User: The target is a pyridoxamine 5'-phosphate oxidase N-terminal domain-containing protein from Bacteroidia: MATEGGGQPHASLIAITPVSEFRQIFFATYRNTRKFTNLINNGRVAVLIQGEDTELSHEPSGYALTAYGNAQEVGKTDYEEILKAHVHRNPDLANSLQSADLAVFLIKIETYQMVRGFDDVTWWPMGDSGL

The starting nanobody, numbered sequentially: QVQLQESGGGLVEAGGSLRLSCLGSGLISDFLLLGWFRQAPGKEREFVASIWTSDGSTNYADSVKGRFTISRDNAKNTVYLQMSSLKPEDTAVYYCAGLRLGRPSVWGQGTQVTVSS

Here is the predicted structure of the unmutated complex.
Amino acid sequence: MATEGGGQPHASLIAITPVSEFRQIFFATYRNTRKFTNLINNGRVAVLIQGEDTELSHEPSGYALTAYGNAQEVGKTDYEEILKAHVHRNPDLANSLQSADLAVFLIKIETYQMVRGFDDVTWWPMGDSGL
Amino acid sequence: QVQLQESGGGLVEAGGSLRLSCLGSGLISDFLLLGWFRQAPGKEREFVASIWTSDGSTNYADSVKGRFTISRDNAKNTVYLQMSSLKPEDTAVYYCAGLRLGRPSVWGQGTQVTVSS
Repeated sequence: MATEGGGQPHASLIAITPVSEFRQIFFATYRNTRKFTNLINNGRVAVLIQGEDTELSHEPSGYALTAYGNAQEVGKTDYEEILKAHVHRNPDLANSLQSADLAVFLIKIETYQMVRGFDDVTWWPMGDSGL
Repeated sequence: QVQLQESGGGLVEAGGSLRLSCLGSGLISDFLLLGWFRQAPGKEREFVASIWTSDGSTNYADSVKGRFTISRDNAKNTVYLQMSSLKPEDTAVYYCAGLRLGRPSVWGQGTQVTVSS
């Protein structure tokens, strides 16, 4: 996930849980991190989701999906079921589930970008229209 | 392998209407997003319209808002683009596409739409 603070980009790995059939992305971070400080001041983010189709012949370049959106901190009690599912997939968070130090966020996705190979780029706008 | 196939392109006069269809070989409900893109000669491929498979929410390029309507029929496994008030600038090859997580997007072969003055 890419965040920004004072004009400085910051990249970090995050574990994500899809919400509303991938219209939103749920994640957790500790309050004492650079990404938390960046997110509180600027919620605009990009999340790179990279993968390969293992059932087909490997292409030389694979593919990359980027979600662009706005992250907002949300209440743990309002998202309890999603938070439980997220912790089940990421068991190292189990000890932090009750901690005030753990903050949870939703990313409202505004655009997906699909890149395949070198020059096959497609933009799927969605979030800013609200329509 | 899932495939998408467009149909319904052709020649139409300015101010006319046309409906494009996109048939899936697999369930179109398995896509995250279904949409239409177009490419005019010498131009880059551009977004036209999209529909969320989950709840049917739609999005449109500004150039087609109020003139084009995307819709789906899950029973027919088909996505539609209803085009009205067509202009010569709408002349392009129209592509149906489906976005998936964890796999590459699926593209149709395209259908030609030509709007005469």

How does it sit?

Expert: All structures and outcomes here are computed, not measured. The binder's Leu33, Phe37, Ser50, Ala97 and Leu99 surround target Trp124 on a strand. CDR2 meets target Glu21 through Arg23, the CDR3 backbone hydrogen-bonds to target Tyr63, and framework Arg45 pairs with target Asp120.

User: Binder Leu34 grazes target Trp124, Leu99 contacts target Tyr112, Met114 and Trp124, and Pro104 meets target Tyr63 and Arg116. How would you describe the impact of L34V/L99W/P104W?

Expert: Negative, most likely. No reliable pose is predicted, perhaps because two tryptophans overcrowd the interface.

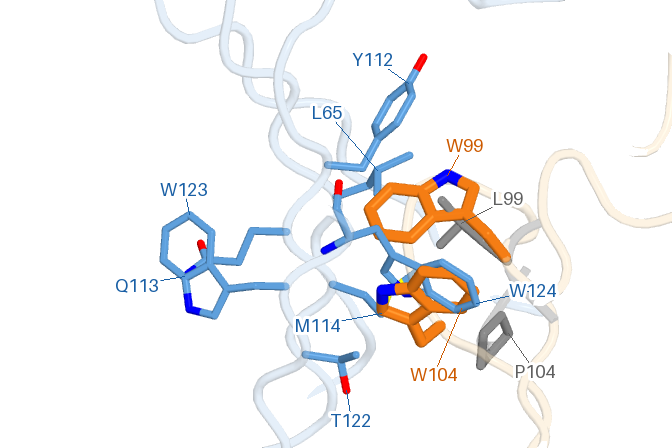
L99W/P104W overlaid on the earlier pose near target Met114 and Trp124, with old side chains gray, new ones orange and target residues blue. Each close-up shows one of several predicted models, with close polar atoms joined by dashes; the discussion ignores those that don't recur across predictions.

User: Binder Leu32 touches target Phe22 and Tyr112, while Ser105 skims target Met114 and Trp124. L32F/S105D: keep or toss?

Expert: Keep; predicted binding improves, making this the running best. Phe32 retains both aromatic partners, Asp105 forms a salt bridge with target Arg116, and binder Arg103 gains one with target Glu55. Either aromatic packing or charge pairing could be responsible.

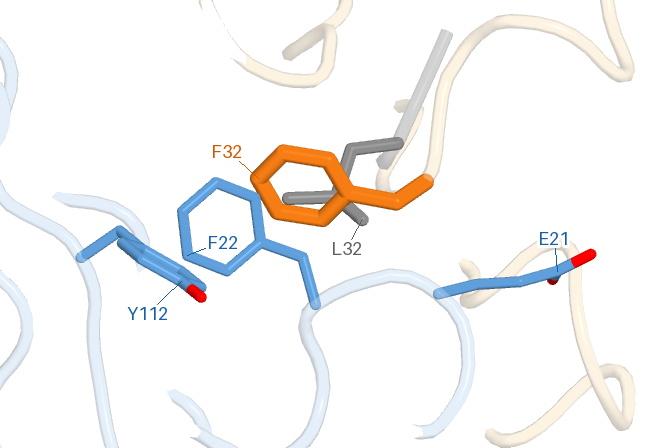
L32F beside target Phe22 and Tyr112.

User: Binder Ser54 hydrogen-bonds to target Glu21, and Leu99 lies against target Met114 and Trp124. Does S54D/L99P improve or worsen binding?

Expert: It worsens predicted binding greatly, leaving no dependable pose. Proline may distort CDR3.

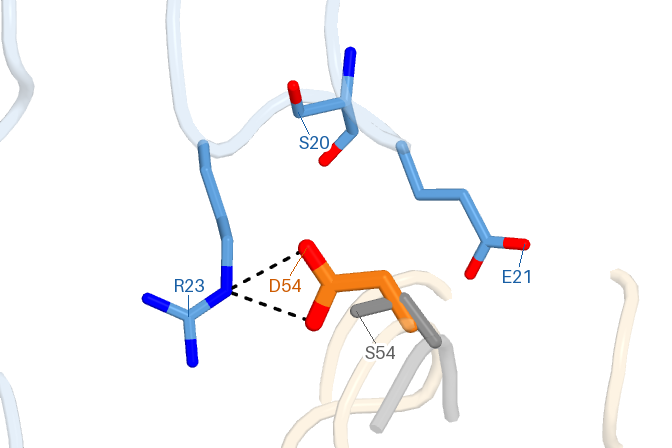
S54D near target Glu21 and Arg23.

User: Binder Phe32 and Trp52 share target Phe22, Ala97 touches target Trp124, and Pro104 meets target Tyr63. True or false: F32R/W52H/A97L/P104V would boost affinity.

Expert: False; predicted affinity stays about level, so the running best stands. The pose shifts, with Leu97 reaching target Met114 while Arg32 and His52 lose target Tyr112. Gains and losses may cancel.

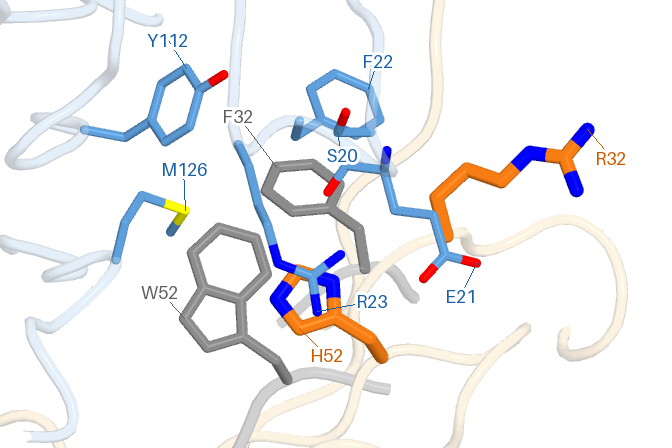
W52H/F32R near target Glu21, Phe22 and Arg23.

User: Binder Gly35 and Gly98 graze target Trp124, Asn59 hydrogen-bonds to target Pro125's backbone, and Asp105 pairs with target Arg116. Would G35M/N59Y/G98F/D105F hurt the grip?

Expert: Yes, it is predicted to weaken binding. Met35 and Phe105 both contact target Trp124, but that apparently cannot repay the lost hydrogen bond and salt bridge.

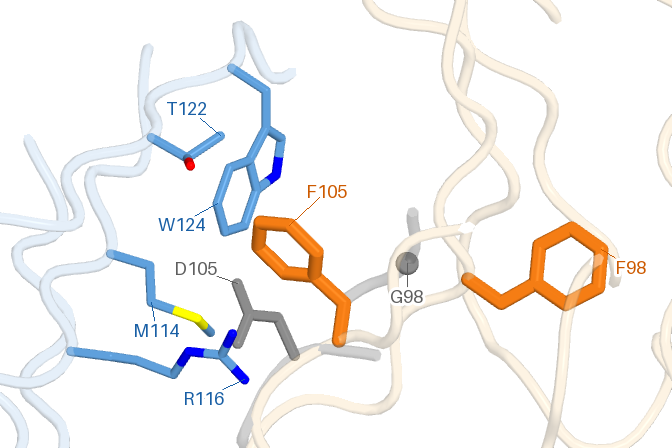
D105F/G98F near target Arg116 and Trp124.

User: Binder Trp52 touches target Phe22, Arg23, Tyr112 and Met126, Ser57 brushes target Arg23, and Gly102's backbone bonds to target Tyr63. What is the impact of W52L/S57T/G102F?

Expert: Positive, by prediction, and it becomes the running best. Leu52 retains target Arg23 and Met126, Thr57 hydrogen-bonds to that arginine, and Phe102 adds target Ile49 while keeping its backbone bond. Covering that nonpolar side chain may contribute.

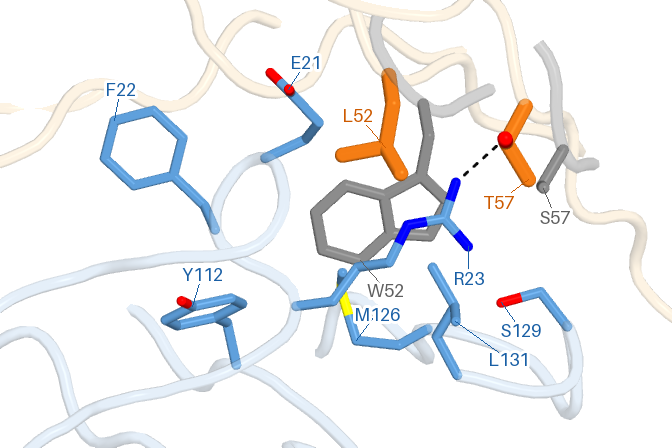
W52L/S57T near target Arg23 and Met126.

User: Binder Leu34, Gly35 and Gly98 scarcely reach target Trp124, and Phe102 rests on target Ile49. L34R/G35A/G98T/F102T: keep or toss?

Expert: Toss; predicted binding falls sharply, with no convincing pose. Position 34 usually faces a nanobody's core, where arginine could disrupt folding.

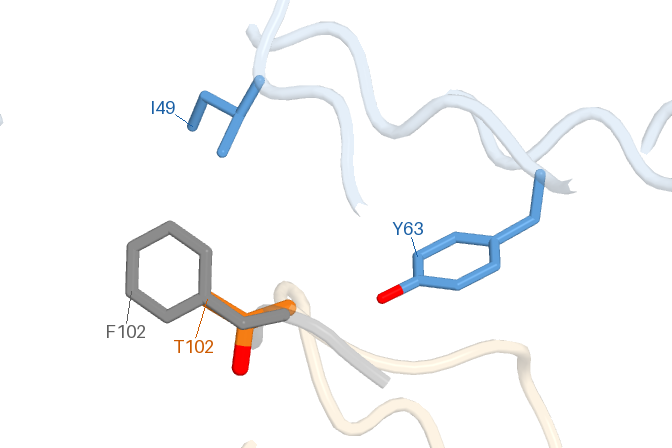
F102T overlaid on the earlier pose beside target Ile49 and Tyr63.

User: Binder Leu33 and Ser50 contact target Trp124, Asp55 pairs with target Arg23, and Phe102 covers target Ile49. Can you tell me whether L33T/S50F/D55E/F102H improves or worsens binding?

Expert: Worsens it, as modelled. His102 gains bonds to the target backbone but leaves Ile49. Glu55 loses the salt bridge and approaches target Glu21, so repulsion may contribute.

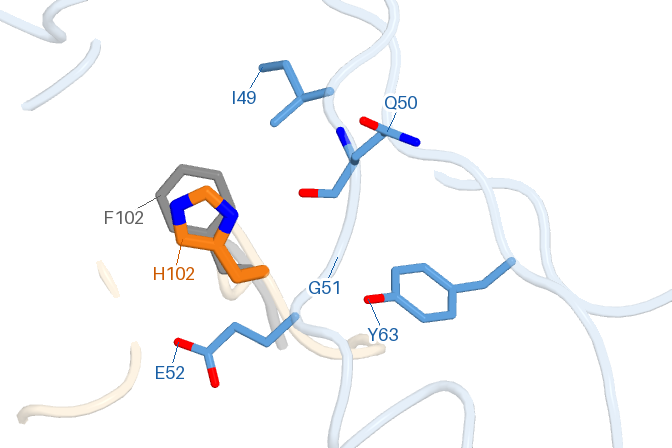
F102H near target Ile49, Gln50 and Glu52.

User: Binder Leu33 touches target Trp124, Leu34 grazes it, Ser54 bonds to target Glu21, and Asp55 pairs with target Arg23. True or false: L33M/L34V/S54D/D55L would boost affinity.

Expert: True, predicted affinity rises, giving a new running best. Met33 spans target Trp124 and Met126. The salt bridge goes, but binder Thr57 and the backbones of Leu55 and Gly56 hydrogen-bond to target Glu21, plausibly compensating. L34V and S54D are tolerated here, which casts suspicion on their earlier companions at positions 99 and 104.

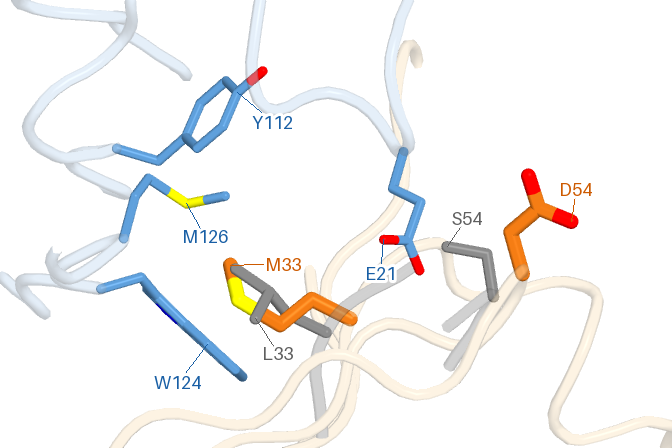
L33M/S54D near target Glu21, Trp124 and Met126.

User: Binder Leu52 contacts target Glu21, Arg23 and Met126, Leu99 sits among target Leu65, Tyr112, Met114 and Trp124, and Arg103's backbone bonds to target Tyr63. Would L52V/L99F/R103I hurt the grip?

Expert: Yes, severely, with no credible pose predicted. A rigid ring may not fit where Leu99 does.

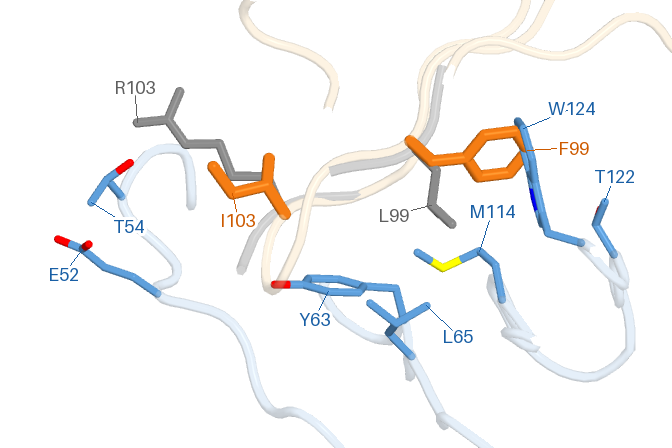
L99F/R103I overlaid on the earlier pose near target Tyr63, Leu65 and Trp124.

User: Binder Thr57 bonds to target Glu21, and Asp105 pairs with target Arg116. How would you describe the impact of T57S/D105E?

Expert: Negative, the predictions suggest. Ser57 keeps its bond, whereas Glu105 trades the salt bridge for hydrogen bonds to target Thr122 and Trp124. The longer acid probably misplaces its charge.

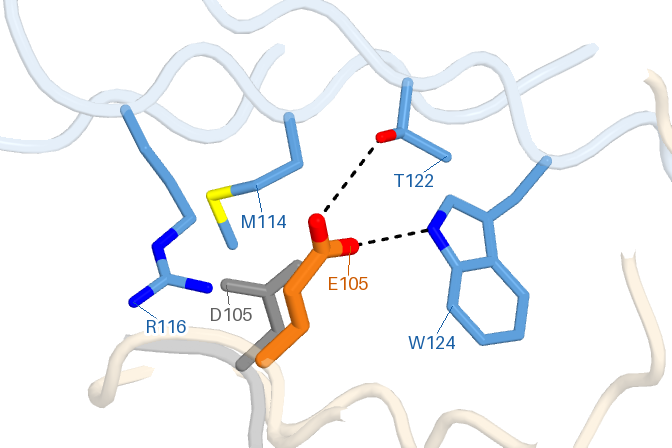
D105E near target Arg116, Thr122 and Trp124.

User: Binder Leu52 and Leu55 touch target Glu21, and Leu99 nestles beside target Met114. L52F/L55Y/L99A: keep or toss?

Expert: Toss; computed binding is far worse and the pose uncertain. Alanine may leave a cavity, and the rings could crowd CDR2.

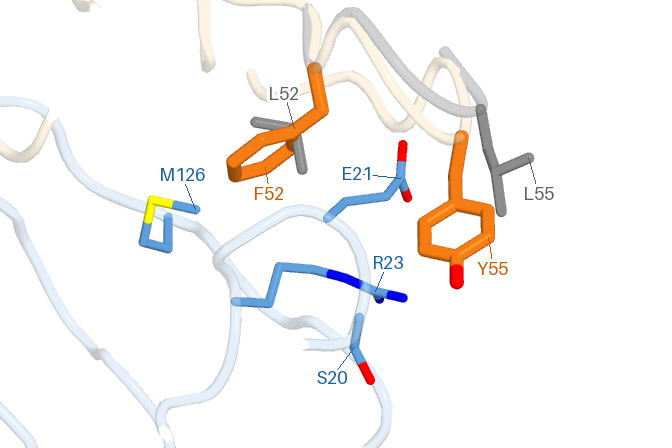
L52F/L55Y overlaid on the earlier pose near target Glu21 and Arg23.

User: Binder Leu55 meets target Glu21, Phe102 touches target Ile49 and Gly51, and Asp105 pairs with target Arg116. Does L55D/F102Y/D105S improve or worsen binding?

Expert: It is expected to worsen it. Tyr102 preserves the packing and Asp55 regains target Arg23, but the hydrogen bonds to target Glu21 vanish and Ser105 cannot form a salt bridge. Either loss could matter.

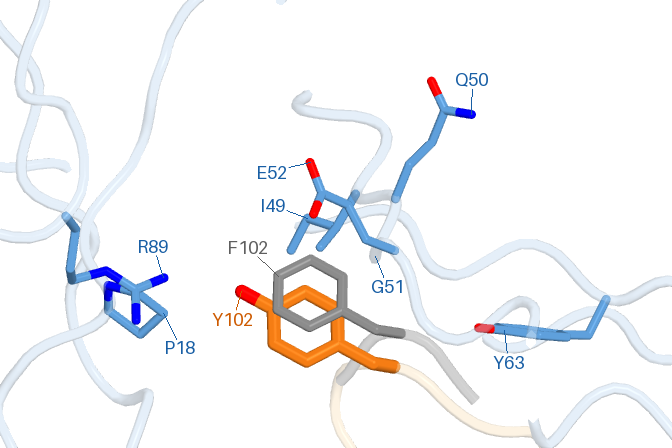
F102Y near target Ile49, Gln50 and Gly51.

User: Binder Met33 and Leu99 contact target Trp124, while Arg103 and Asp105 bond to target Tyr63 and Arg116, respectively. True or false: M33Y/L99Y/R103V/D105Q would boost affinity.

Expert: False; predicted affinity drops steeply, and no trustworthy pose emerges. The tyrosines may crowd target Trp124, while glutamine removes the charge facing target Arg116.

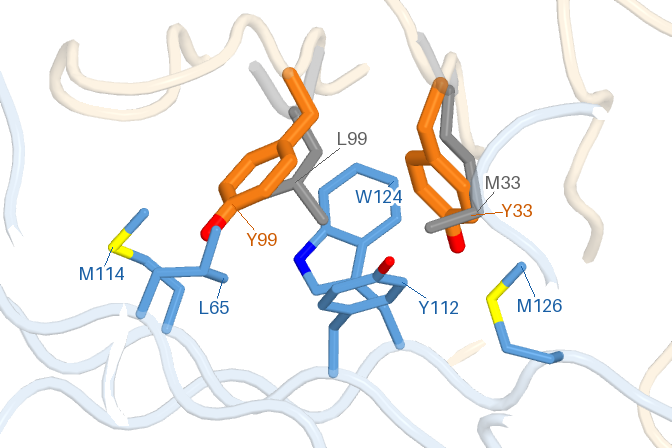
L99Y/M33Y overlaid on the earlier pose near target Tyr112 and Trp124.

User: Binder Gly35 skims target Trp124, and Leu99 presses against it. Would the G35Q/L99D variant hurt the grip?

Expert: Yes, modelled binding is much weaker, without a settled pose. Burying aspartate among nonpolar residues is probably costly.

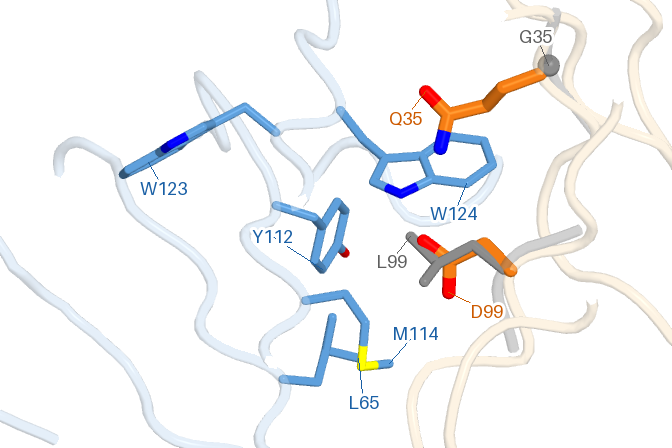
L99D/G35Q overlaid on the earlier pose near target Leu65, Met114 and Trp124.

User: Binder Gly35 grazes target Trp124, Asp54 touches target Glu21, and Phe102 covers target Ile49. What is the impact of G35F/D54S/F102L?

Expert: Strongly negative, most likely. The predicted pose changes, putting Phe35 on target Leu56 and Leu102 on target Ile16. Bulk at position 35 may obstruct the original fit.

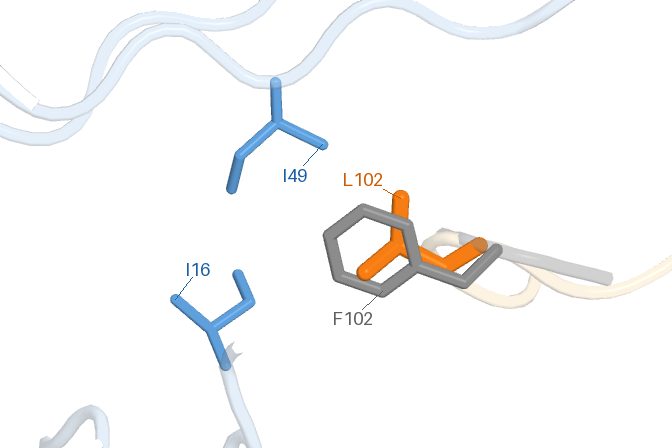
F102L near target Ile16 and Ile49, with the old binder overlaid on the new pose.

User: Binder Phe32 contacts target Phe22 and Tyr112, while Gly56, Asn59 and Arg103 hydrogen-bond to target Glu21, Pro125 and Tyr63, respectively. F32S/G56N/N59V/R103M: keep or toss?

Expert: Toss; predicted binding worsens greatly. Val59 lies along target Pro125 through Gly127, but those hydrogen bonds disappear and Ser32 loses target Tyr112. The losses probably add up.

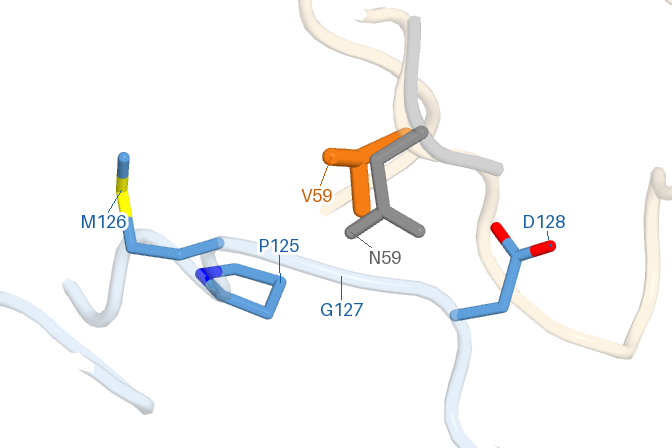
N59V near target Pro125, Met126 and Gly127.

User: Which design is best overall?

Expert: The one carrying L32F/S105D, W52L/S57T/G102F and L33M/L34V/S54D/D55L, predicted to bind far better than the start, with a confidently modelled interface: QVQLQESGGGLVEAGGSLRLSCLGSGLISDFFMVGWFRQAPGKEREFVASILTDLGTTNYADSVKGRFTISRDNAKNTVYLQMSSLKPEDTAVYYCAGLRLFRPDVWGQGTQVTVSS

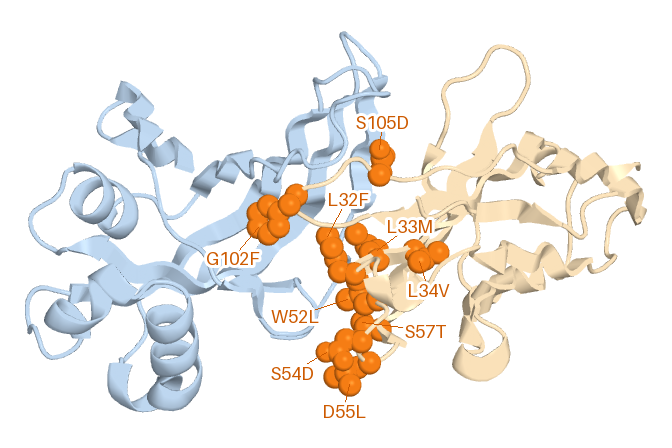
The final complex, with the target pale blue, the binder pale orange and changed side chains as orange spheres.

User: What does this target want from a binder?

Expert: The edits came in groups, so individual preferences are inferences. The predictions favor nonpolar coverage of the target's strands: binder Leu99 among target Leu65, Tyr112, Met114 and Trp124, with binder Met33 and Phe37 also on that tryptophan. They favor aromatic rings at binder position 32, against target Phe22 and Tyr112, and at 102, against target Ile49.

Around that packing, they favor well-placed polar groups: a short acid at binder 105 for target Arg116, binder Arg45 for target Asp120, and binder Asn59 for target Pro125's backbone. Hydrogen bonds from binder residues 55 to 57 hold target Glu21, and the CDR3 backbone holds target Tyr63.

They disfavor large residues at binder position 35 and replacements for Asp105, even glutamate. Every variant replacing binder Leu99, whether with something larger, smaller or charged, also lacks a reliable predicted pose.